# Tuning a nanobody against Immunity protein 35

The target is Immunity protein 35 from Streptosporangium subroseum.

Target sequence: MMIEARRAEYMRVIEIRATGCEGHAIVVSEYDWYGFLANIKGDLYEPHFGSDDRVFVTIGRGTLSSVETDPESWQFFVSAVKATLFDNLPEPLESWQNARTLKELGQQRMRRLWRAPDTR

Starting nanobody, numbered sequentially along the chain: QVQLVESGGGLVQPGGSLRLSCAASRSLDPIIIAGWYRQAPGKERESVASHNDDGDTYYADSVKGRFTISRDNAKNTVYLQMNSLKPEDTAVYYCTTVFRFTNRLSWGQGTQVTVSS

Co-folded model of the target and the binder:
Amino acid sequence: MMIEARRAEYMRVIEIRATGCEGHAIVVSEYDWYGFLANIKGDLYEPHFGSDDRVFVTIGRGTLSSVETDPESWQFFVSAVKATLFDNLPEPLESWQNARTLKELGQQRMRRLWRAPDTR
Amino acid sequence: QVQLVESGGGLVQPGGSLRLSCAASRSLDPIIIAGWYRQAPGKERESVASHNDDGDTYYADSVKGRFTISRDNAKNTVYLQMNSLKPEDTAVYYCTTVFRFTNRLSWGQGTQVTVSS
């Protein structure tokens, strides 16, 4: 169950969910989102580890809602955050992005840049 | 469950002021993020201002220095003070909120602001 995030179209917030858990998305401010990413990059964030390989991720102050994922998906997300893949969520708005899609999108953008027609 | 009711819109001359209010009726669920967006006829919706519990505040460049978002937590009410109004500010204004326990975007039905001489 990969962690996914997107920008909301009409409010400056980030929505976060795990794949297949669409009813459990949480909503955070951009400030809390970037603080969360920074804490992961600095090894200052630790999720709650539950029974039966459940990992509960909370973001921001004041919310009781969490995203439920698994240890492997959590580690994959942490690696992607440290690789700055989540630093600039792409347009179009409302598009859900996970570590795999963001990596592929970055590679596609690099290929387009290097395919410039010639060196004339 | 929670109903958001905007008020305070109307017709005002350029350079005038209005104060929009948005009340969350009879809610025990505190607001943790508050915001305003607007939509003019034939145009896309635009985020105007937002404010969260830790004091982080955003304003669109077109309104910085003229608009101020605030809220009264005891009344679960969000405000937008709009000063030095311009014809470009003419739009329907919607308040948006995220509540602590529900953690979902909520919005009202909007209030019309018209700036015209």

Every structure and every effect on binding described here is a computed prediction, not a measurement.

## 1. Asparagine 103 to glutamate

The first variant changes asparagine 103 to glutamate in the binder's CDR3 loop. The template, meaning the best design so far, is the starting nanobody, which has no reliable placement on the target and so no contacts to inspect. Bottom line on this change: poorer predicted binding. The variant cannot be placed reliably either, so contacts offer no explanation. Asn103 stays.

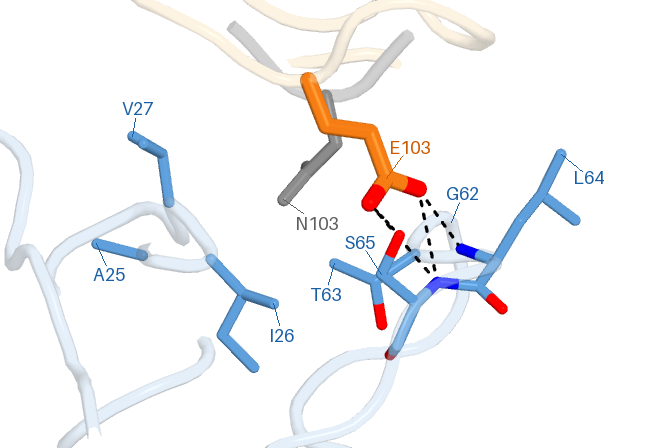
Asparagine 103 to glutamate, with the old side chain in gray, the new one in orange, and target residues including Ile26, Val27 and Ser65 in blue. In every panel, a dashed line is a polar contact in that particular model; the text follows the consensus of the predictions, so the two can differ.

## 2. Leucine 105 to serine

Also in CDR3, leucine 105 to serine replaces a hydrophobic side chain, whose partners are unknown, with a small polar one. Consider this change, which tends to worsen modelled binding. The binder's position remains too uncertain to suggest why, and the template keeps Leu105.

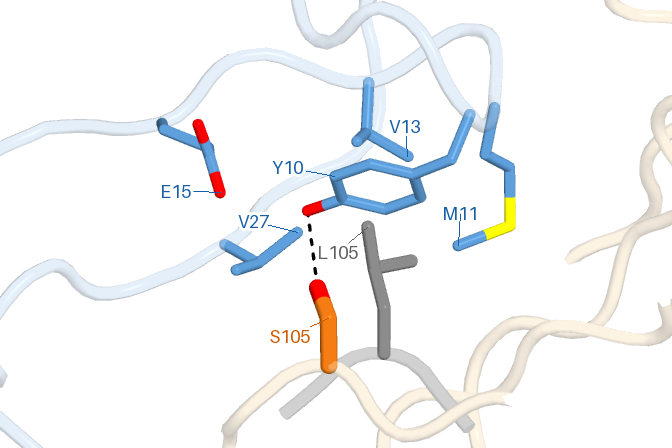
Leucine 105 to serine, shown with target Tyr10, Met11, Val13 and Val27.

## 3. Arginine 100 to isoleucine and phenylalanine 101 to tryptophan

Arginine 100 to isoleucine removes a positive charge from CDR3, while phenylalanine 101 to tryptophan enlarges the ring beside it. Neither old residue has established contacts. The pair, compared with the template, is predicted to reduce affinity for the target. No dependable complex emerges to explain the loss, and both changes are dropped.

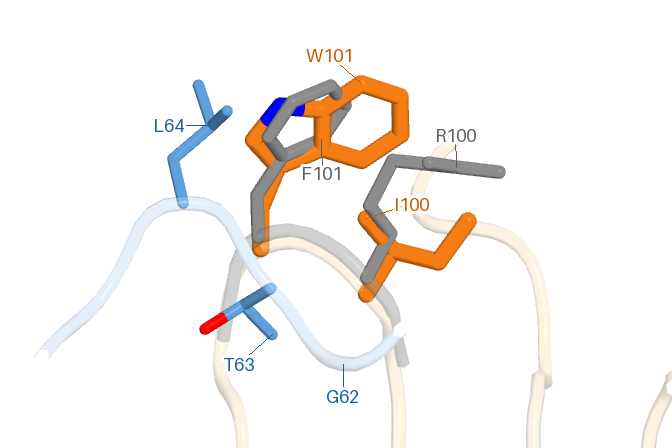
Arginine 100 to isoleucine and phenylalanine 101 to tryptophan, shown with target Gly62, Thr63 and Leu64.

## 4. Changes at positions 34, 54 and 103

This variant combines alanine 34 to threonine in CDR1, aspartate 54 to asparagine in CDR2 and asparagine 103 to arginine in CDR3, again without known contacts. Bottom line on the trio: predicted binding is about the same. The placement is still unresolved, and the changes could be individually neutral or could cancel out. None is kept.

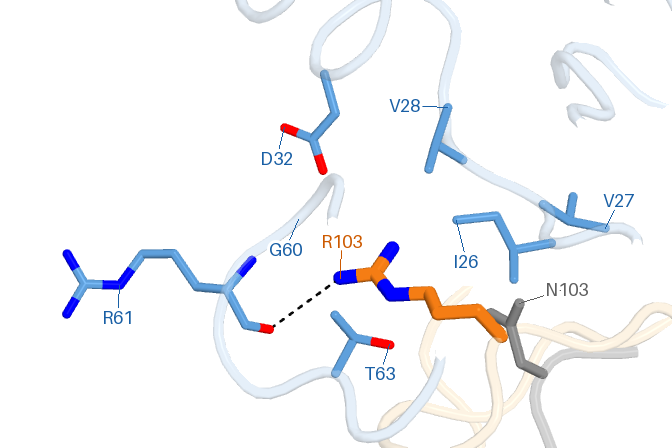
Asparagine 103 to arginine, shown with target Ile26, Val27, Val28 and Asp32.

## 5. Isoleucine 32 to tyrosine

In CDR1, isoleucine 32 to tyrosine exchanges a branched hydrocarbon with no assignable partners for an aromatic ring bearing a hydroxyl. Consider this change, which improves binding in the prediction.

The binder now takes a defined position. Its Tyr32 rests against target Val28, Ser29 and Asp32, and hydrogen bonds to both Asp32 and the Ser29 backbone. Tyrosine probably suits this mixed patch because it offers a broad packing surface along with hydrogen bonding that an isoleucine side chain cannot supply. This variant becomes the template.

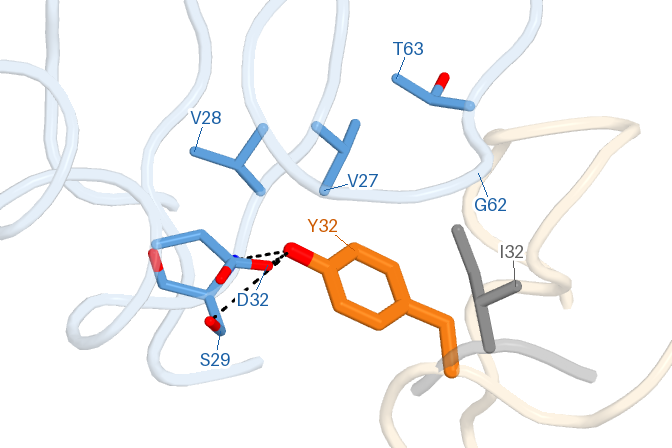
Isoleucine 32 to tyrosine, shown with target Val28, Ser29 and Asp32.

## 6. Changes at positions 50, 101 and 103

Serine 50 to threonine in CDR2 accompanies phenylalanine 101 to leucine and asparagine 103 to lysine in CDR3. In the template, Ser50 only grazes target Arg12, and Phe101 leans on target Leu64. Binder Asn103 touches target Val27 and Ser65 and hydrogen bonds to the Val27 backbone. This set, compared with the template, is predicted to enhance affinity greatly.

Thr50 fits against target Met11 and Arg12 and hydrogen bonds to the Arg12 backbone. Leu101 still touches target Leu64, and its backbone bonds to target Thr63 and the Leu64 backbone. Lys103 lies against target Ile26 and Val28, pairing backbone to backbone with Val27. Elsewhere, binder Ser47 and Thr102 gain hydrogen bonds to target Tyr10 and Ser65 respectively, while binder Arg45 loses its packing with Tyr10, and binder Leu105 with Met11.

Closer packing at position 50 and backbone pairing along CDR3 are both plausible causes, but no single change can take the credit. All three enter the template.

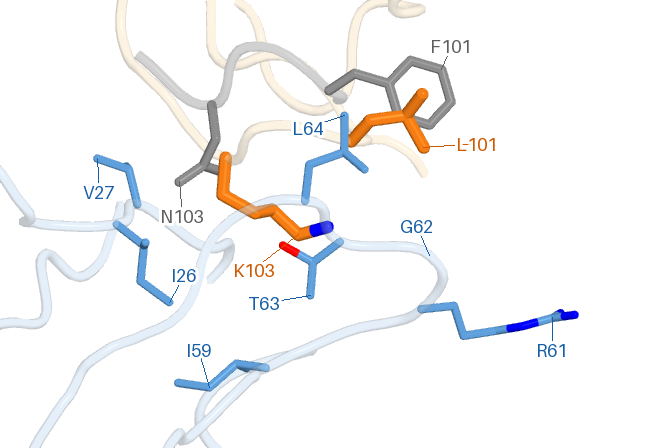
Asparagine 103 to lysine and phenylalanine 101 to leucine, shown with target Ile26, Val27, Thr63 and Leu64.

## 7. Threonine 96 to serine

Threonine 96 to serine removes a methyl group from a CDR3 residue that sits against target Met11. Bottom line on this change: poorer computed binding. Ser96 hardly reaches Met11, and binder Arg104 loses a hydrogen bond to the backbone of target Gly23, although binder Arg45 regains contact with target Tyr10. The methyl probably provides useful nonpolar contact with the methionine. Thr96 stays.

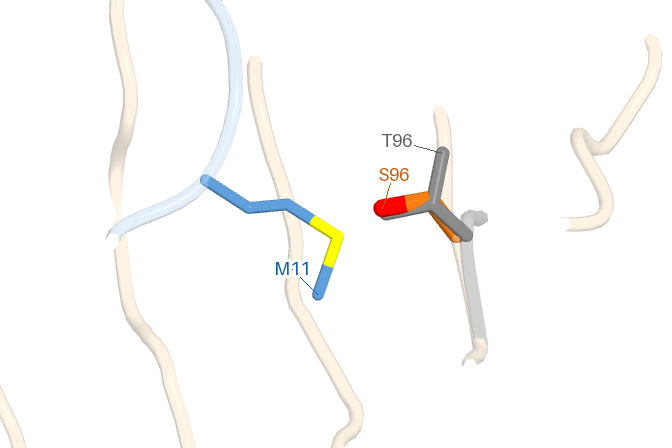
Threonine 96 to serine, shown with target Met11.

## 8. Isoleucine 33 to asparagine

Isoleucine 33 to asparagine puts a polar amide in CDR1, where the old side chain touches target Met11, Val13, Val28 and Ser29. Consider this change, which is expected to worsen binding sharply. The binder no longer has a reliable placement. A likely reason is that this largely hydrophobic patch gives an amide little in return for shedding its water. The template keeps Ile33.

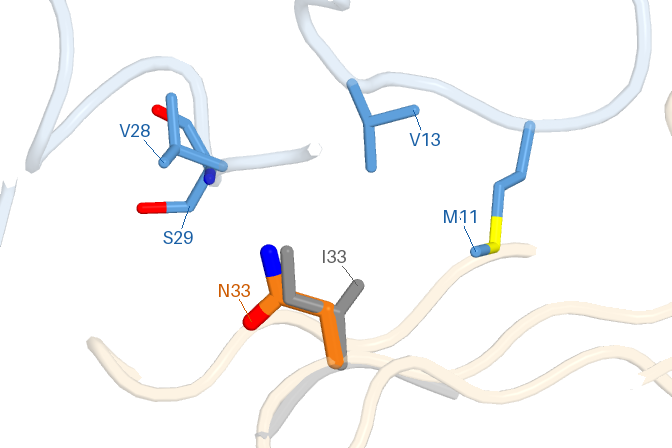
Isoleucine 33 to asparagine, with the variant laid onto the template's pose beside target Met11, Val13, Val28 and Ser29.

## 9. Asparagine 52 to proline

Asparagine 52 to proline alters a CDR2 residue that only brushes target Ser29. This change, compared with the template, is predicted to enhance affinity for the target.

Pro52 makes the same faint contact. Meanwhile, binder Asp54 comes close to the similarly charged target Asp32, and binder Leu101 loses its bond to target Thr63, so the contacts do not explain the gain. Proline restricts the backbone and may steady the loop in a useful shape. Pro52 joins the template.

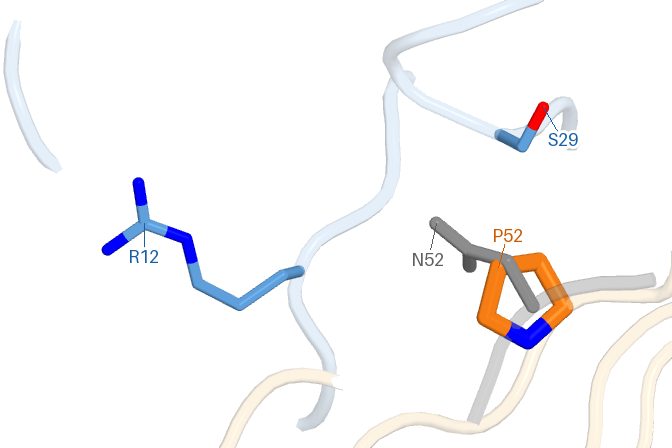
Asparagine 52 to proline, shown with target Arg12 and Ser29.

## 10. Changes at positions 32, 101 and 103

Tyrosine 32 to isoleucine, leucine 101 to phenylalanine and lysine 103 to asparagine each restore a starting residue. In the template, Tyr32 engages target Val28, Ser29 and Asp32, and Leu101 pairs with target Leu64. Lys103 touches target Ile26 and Val28 and bonds to the backbones of target Val27 and Arg61. Bottom line on these reversions: poorer predicted binding.

Ile32 has no lasting contact, and Phe101 touches Leu64 without the backbone bond. Asn103 meets target Ile26 and Ser65 and still bonds to the Val27 backbone, while binder Thr102 loses its bond to Ser65. Given variant 5, losing the tyrosine probably contributes, though reduced CDR3 pairing may matter too. The template is unchanged.

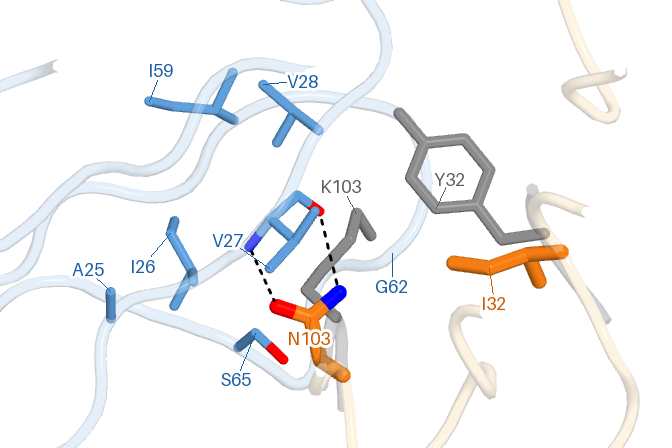
Lysine 103 to asparagine and tyrosine 32 to isoleucine, shown with target Ile26, Val27, Val28 and Ser65.

## 11. Valine 98 to tryptophan

Valine 98 to tryptophan greatly enlarges a CDR3 side chain that rests on target Val27. Consider this change, which makes modelled binding much worse. No trustworthy complex remains, suggesting that the space that holds a valine cannot take an indole ring. Val98 stays.

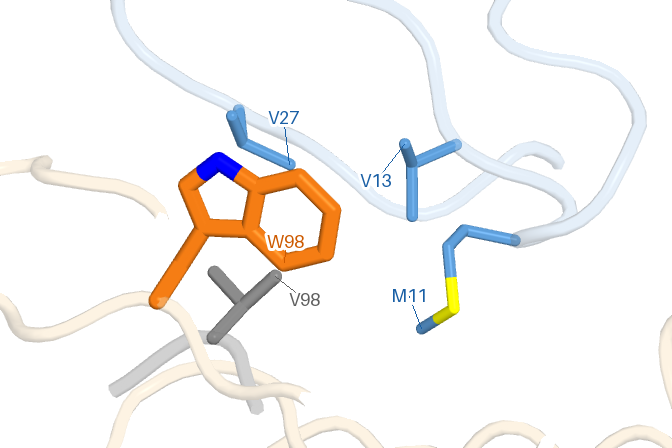
Valine 98 to tryptophan, shown with target Met11, Val13 and Val27.

## 12. Changes at positions 50, 55 and 102

Threonine 50 to valine and glycine 55 to valine in CDR2 come with threonine 102 to glutamine in CDR3. Thr50 touches target Met11 and Arg12 and bonds to the Arg12 backbone, Gly55 has no consistent partner, and the Thr102 backbone bonds to target Ser65. The combination, compared with the template, is predicted to reduce affinity greatly.

Val50 keeps Met11 but loses Arg12, Val55 reaches target Tyr31, and Gln102 preserves the backbone bond. Binder Ile33 also loses Met11, and binder Asp54 loses Tyr31. Valine resembles threonine in shape but lacks its hydroxyl, so the missing hydrogen bond is one suspect. The loss of glycine's flexibility is another, and this variant cannot separate the three changes. All are dropped.

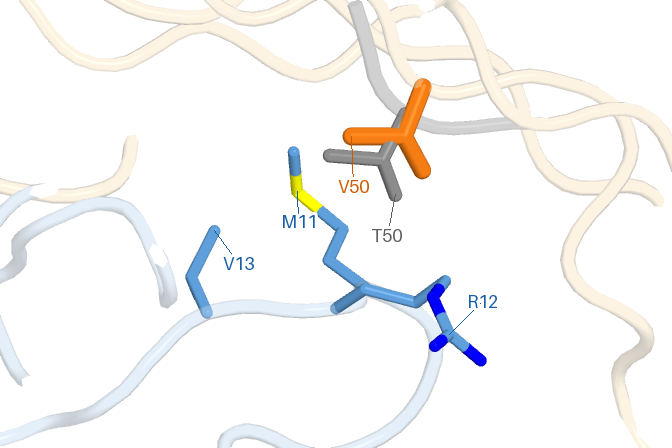
Threonine 50 to valine, shown with target Met11, Arg12 and Val13.

## 13. Threonine 96 to valine

Threonine 96 to valine replaces a hydroxyl with a methyl where CDR3 touches target Met11. Bottom line on this change: predicted binding is essentially unaffected. Val96 contacts target Tyr10 as well as Met11, and binder Leu101 and Lys103 pick up contacts with target Thr63. Read alongside the serine variant, this suggests that a small branched shape matters more here than a hydroxyl. The template keeps Thr96.

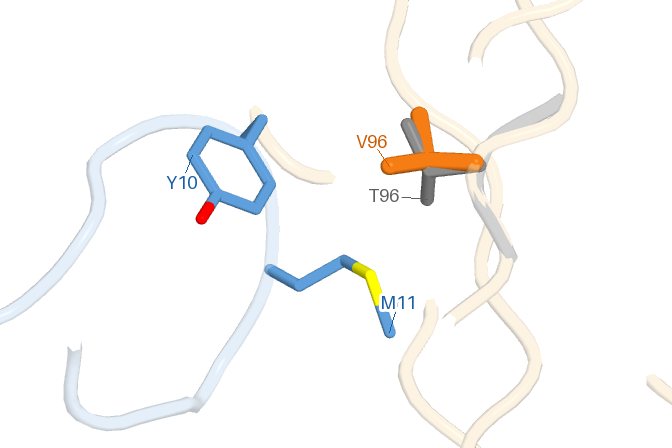
Threonine 96 to valine, shown with target Tyr10 and Met11.

## 14. Changes at positions 35, 50 and 96

Glycine 35 to methionine in CDR1 is combined with threonine 50 to tyrosine and threonine 96 to valine. All three old residues touch target Met11, the glycine only faintly, and Thr50 also holds target Arg12. Consider this set, which is computed to worsen binding severely.

The binder loses its defined position. Since Val96 is tolerated alone, the likelier cause is crowding around Met11 by binder Met35, Tyr50 or both. None of the changes is kept.

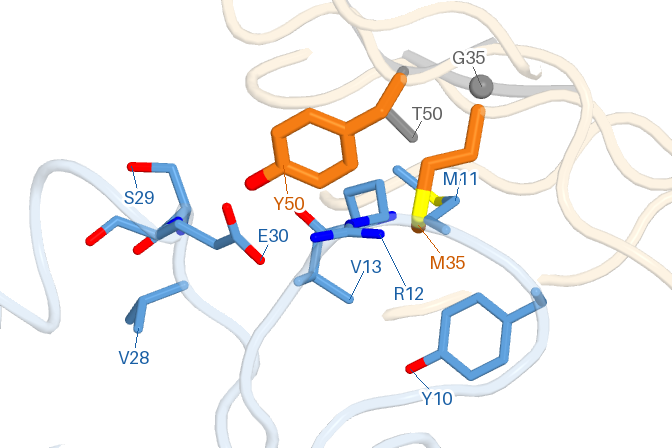
Threonine 50 to tyrosine and glycine 35 to methionine, with the variant laid onto the template's pose beside target Tyr10, Met11, Arg12 and Val13.

## 15. Glycine 35 to arginine

Glycine 35 to arginine adds a long, charged side chain where the binder just skims target Met11. This change, compared with the template, is predicted to reduce affinity by a large margin. The complex can no longer be modelled with confidence. Both variants with a long side chain here fare badly, which suggests a lack of room, and burying a charge may add to the cost. Gly35 stays.

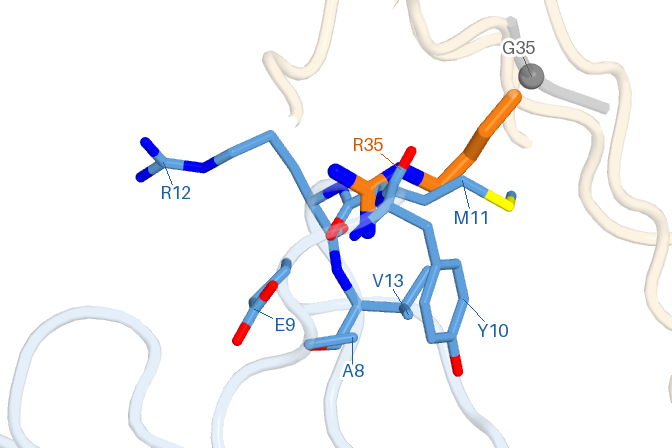
Glycine 35 to arginine, with the variant laid onto the template's pose beside target Glu9, Tyr10, Met11 and Arg12.

## 16. Alanine 34 to threonine and lysine 103 to asparagine

Alanine 34 to threonine alters a CDR1 residue in marginal contact with target Met11. Lysine 103 to asparagine shortens the CDR3 residue that touches target Ile26 and Val28 and bonds to the Val27 and Arg61 backbones. Bottom line on the pair: improved predicted binding.

Thr34 remains marginal, while Asn103 lies against Ile26 and Val27 and bonds to the Val27 backbone. Nearby, binder Arg100 gains a salt bridge with target Asp32, a hydrogen bond to the Arg61 backbone and contact with target Gly62. Removing the lysine may let this other positive side chain move in. However, neither change is tested alone, and both appear in earlier combinations that bring no gain. Both are carried forward.

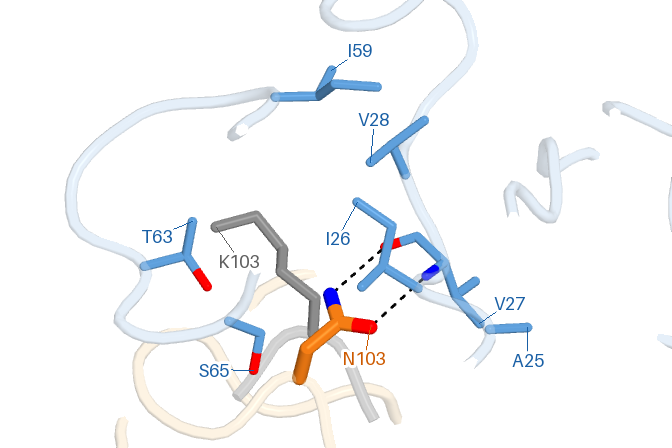
Lysine 103 to asparagine, shown with target Ile26, Val27 and Val28.

## What this target wants from a binder

Variant 16 is the best design overall and is predicted to bind far better than the starting nanobody. It differs from the start by Tyr32, Thr34, Thr50, Pro52 and Leu101.

Final sequence: QVQLVESGGGLVQPGGSLRLSCAASRSLDPIYITGWYRQAPGKERESVATHPDDGDTYYADSVKGRFTISRDNAKNTVYLQMNSLKPEDTAVYYCTTVFRLTNRLSWGQGTQVTVSS

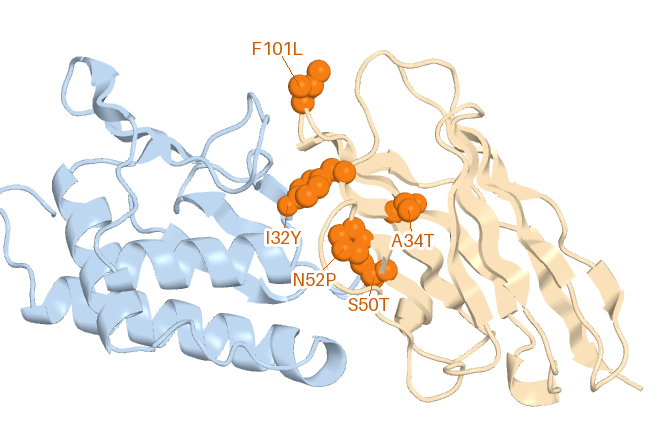
The whole final complex, with the target in pale blue, the binder in pale orange and the side chains that differ from the start as orange spheres.

The predictions favor compact side chains around target Met11. Binder position 33 suits a hydrophobic isoleucine, position 96 a branched threonine or valine, and position 35 a glycine. Threonine appears to suit position 50, where it both packs and bonds to the target's Arg12 backbone, although that position is only ever changed alongside others. Around this center, binder Tyr37 and Leu105 meet target Tyr10, binder Tyr58 meets target Arg12, and binder Arg45 forms a salt bridge with target Glu9.

Along target Val27 to Asp32, the predictions favor a small hydrophobic residue at binder position 98 and a tyrosine at binder position 32, with Pro52 possibly steadying CDR2. In the favored CDR3 arrangement, binder Arg100 pairs with target Asp32, the backbone of binder residues 100 to 102 bonds along target Thr63 to Ser65, and binder Asn103 holds the target's Val27 backbone.

The predictions argue most strongly against bulk at binder positions 35 and 98 and a polar amide at 33. They also disfavor serine at 96 and, in the starting design, glutamate at 103 and serine at 105.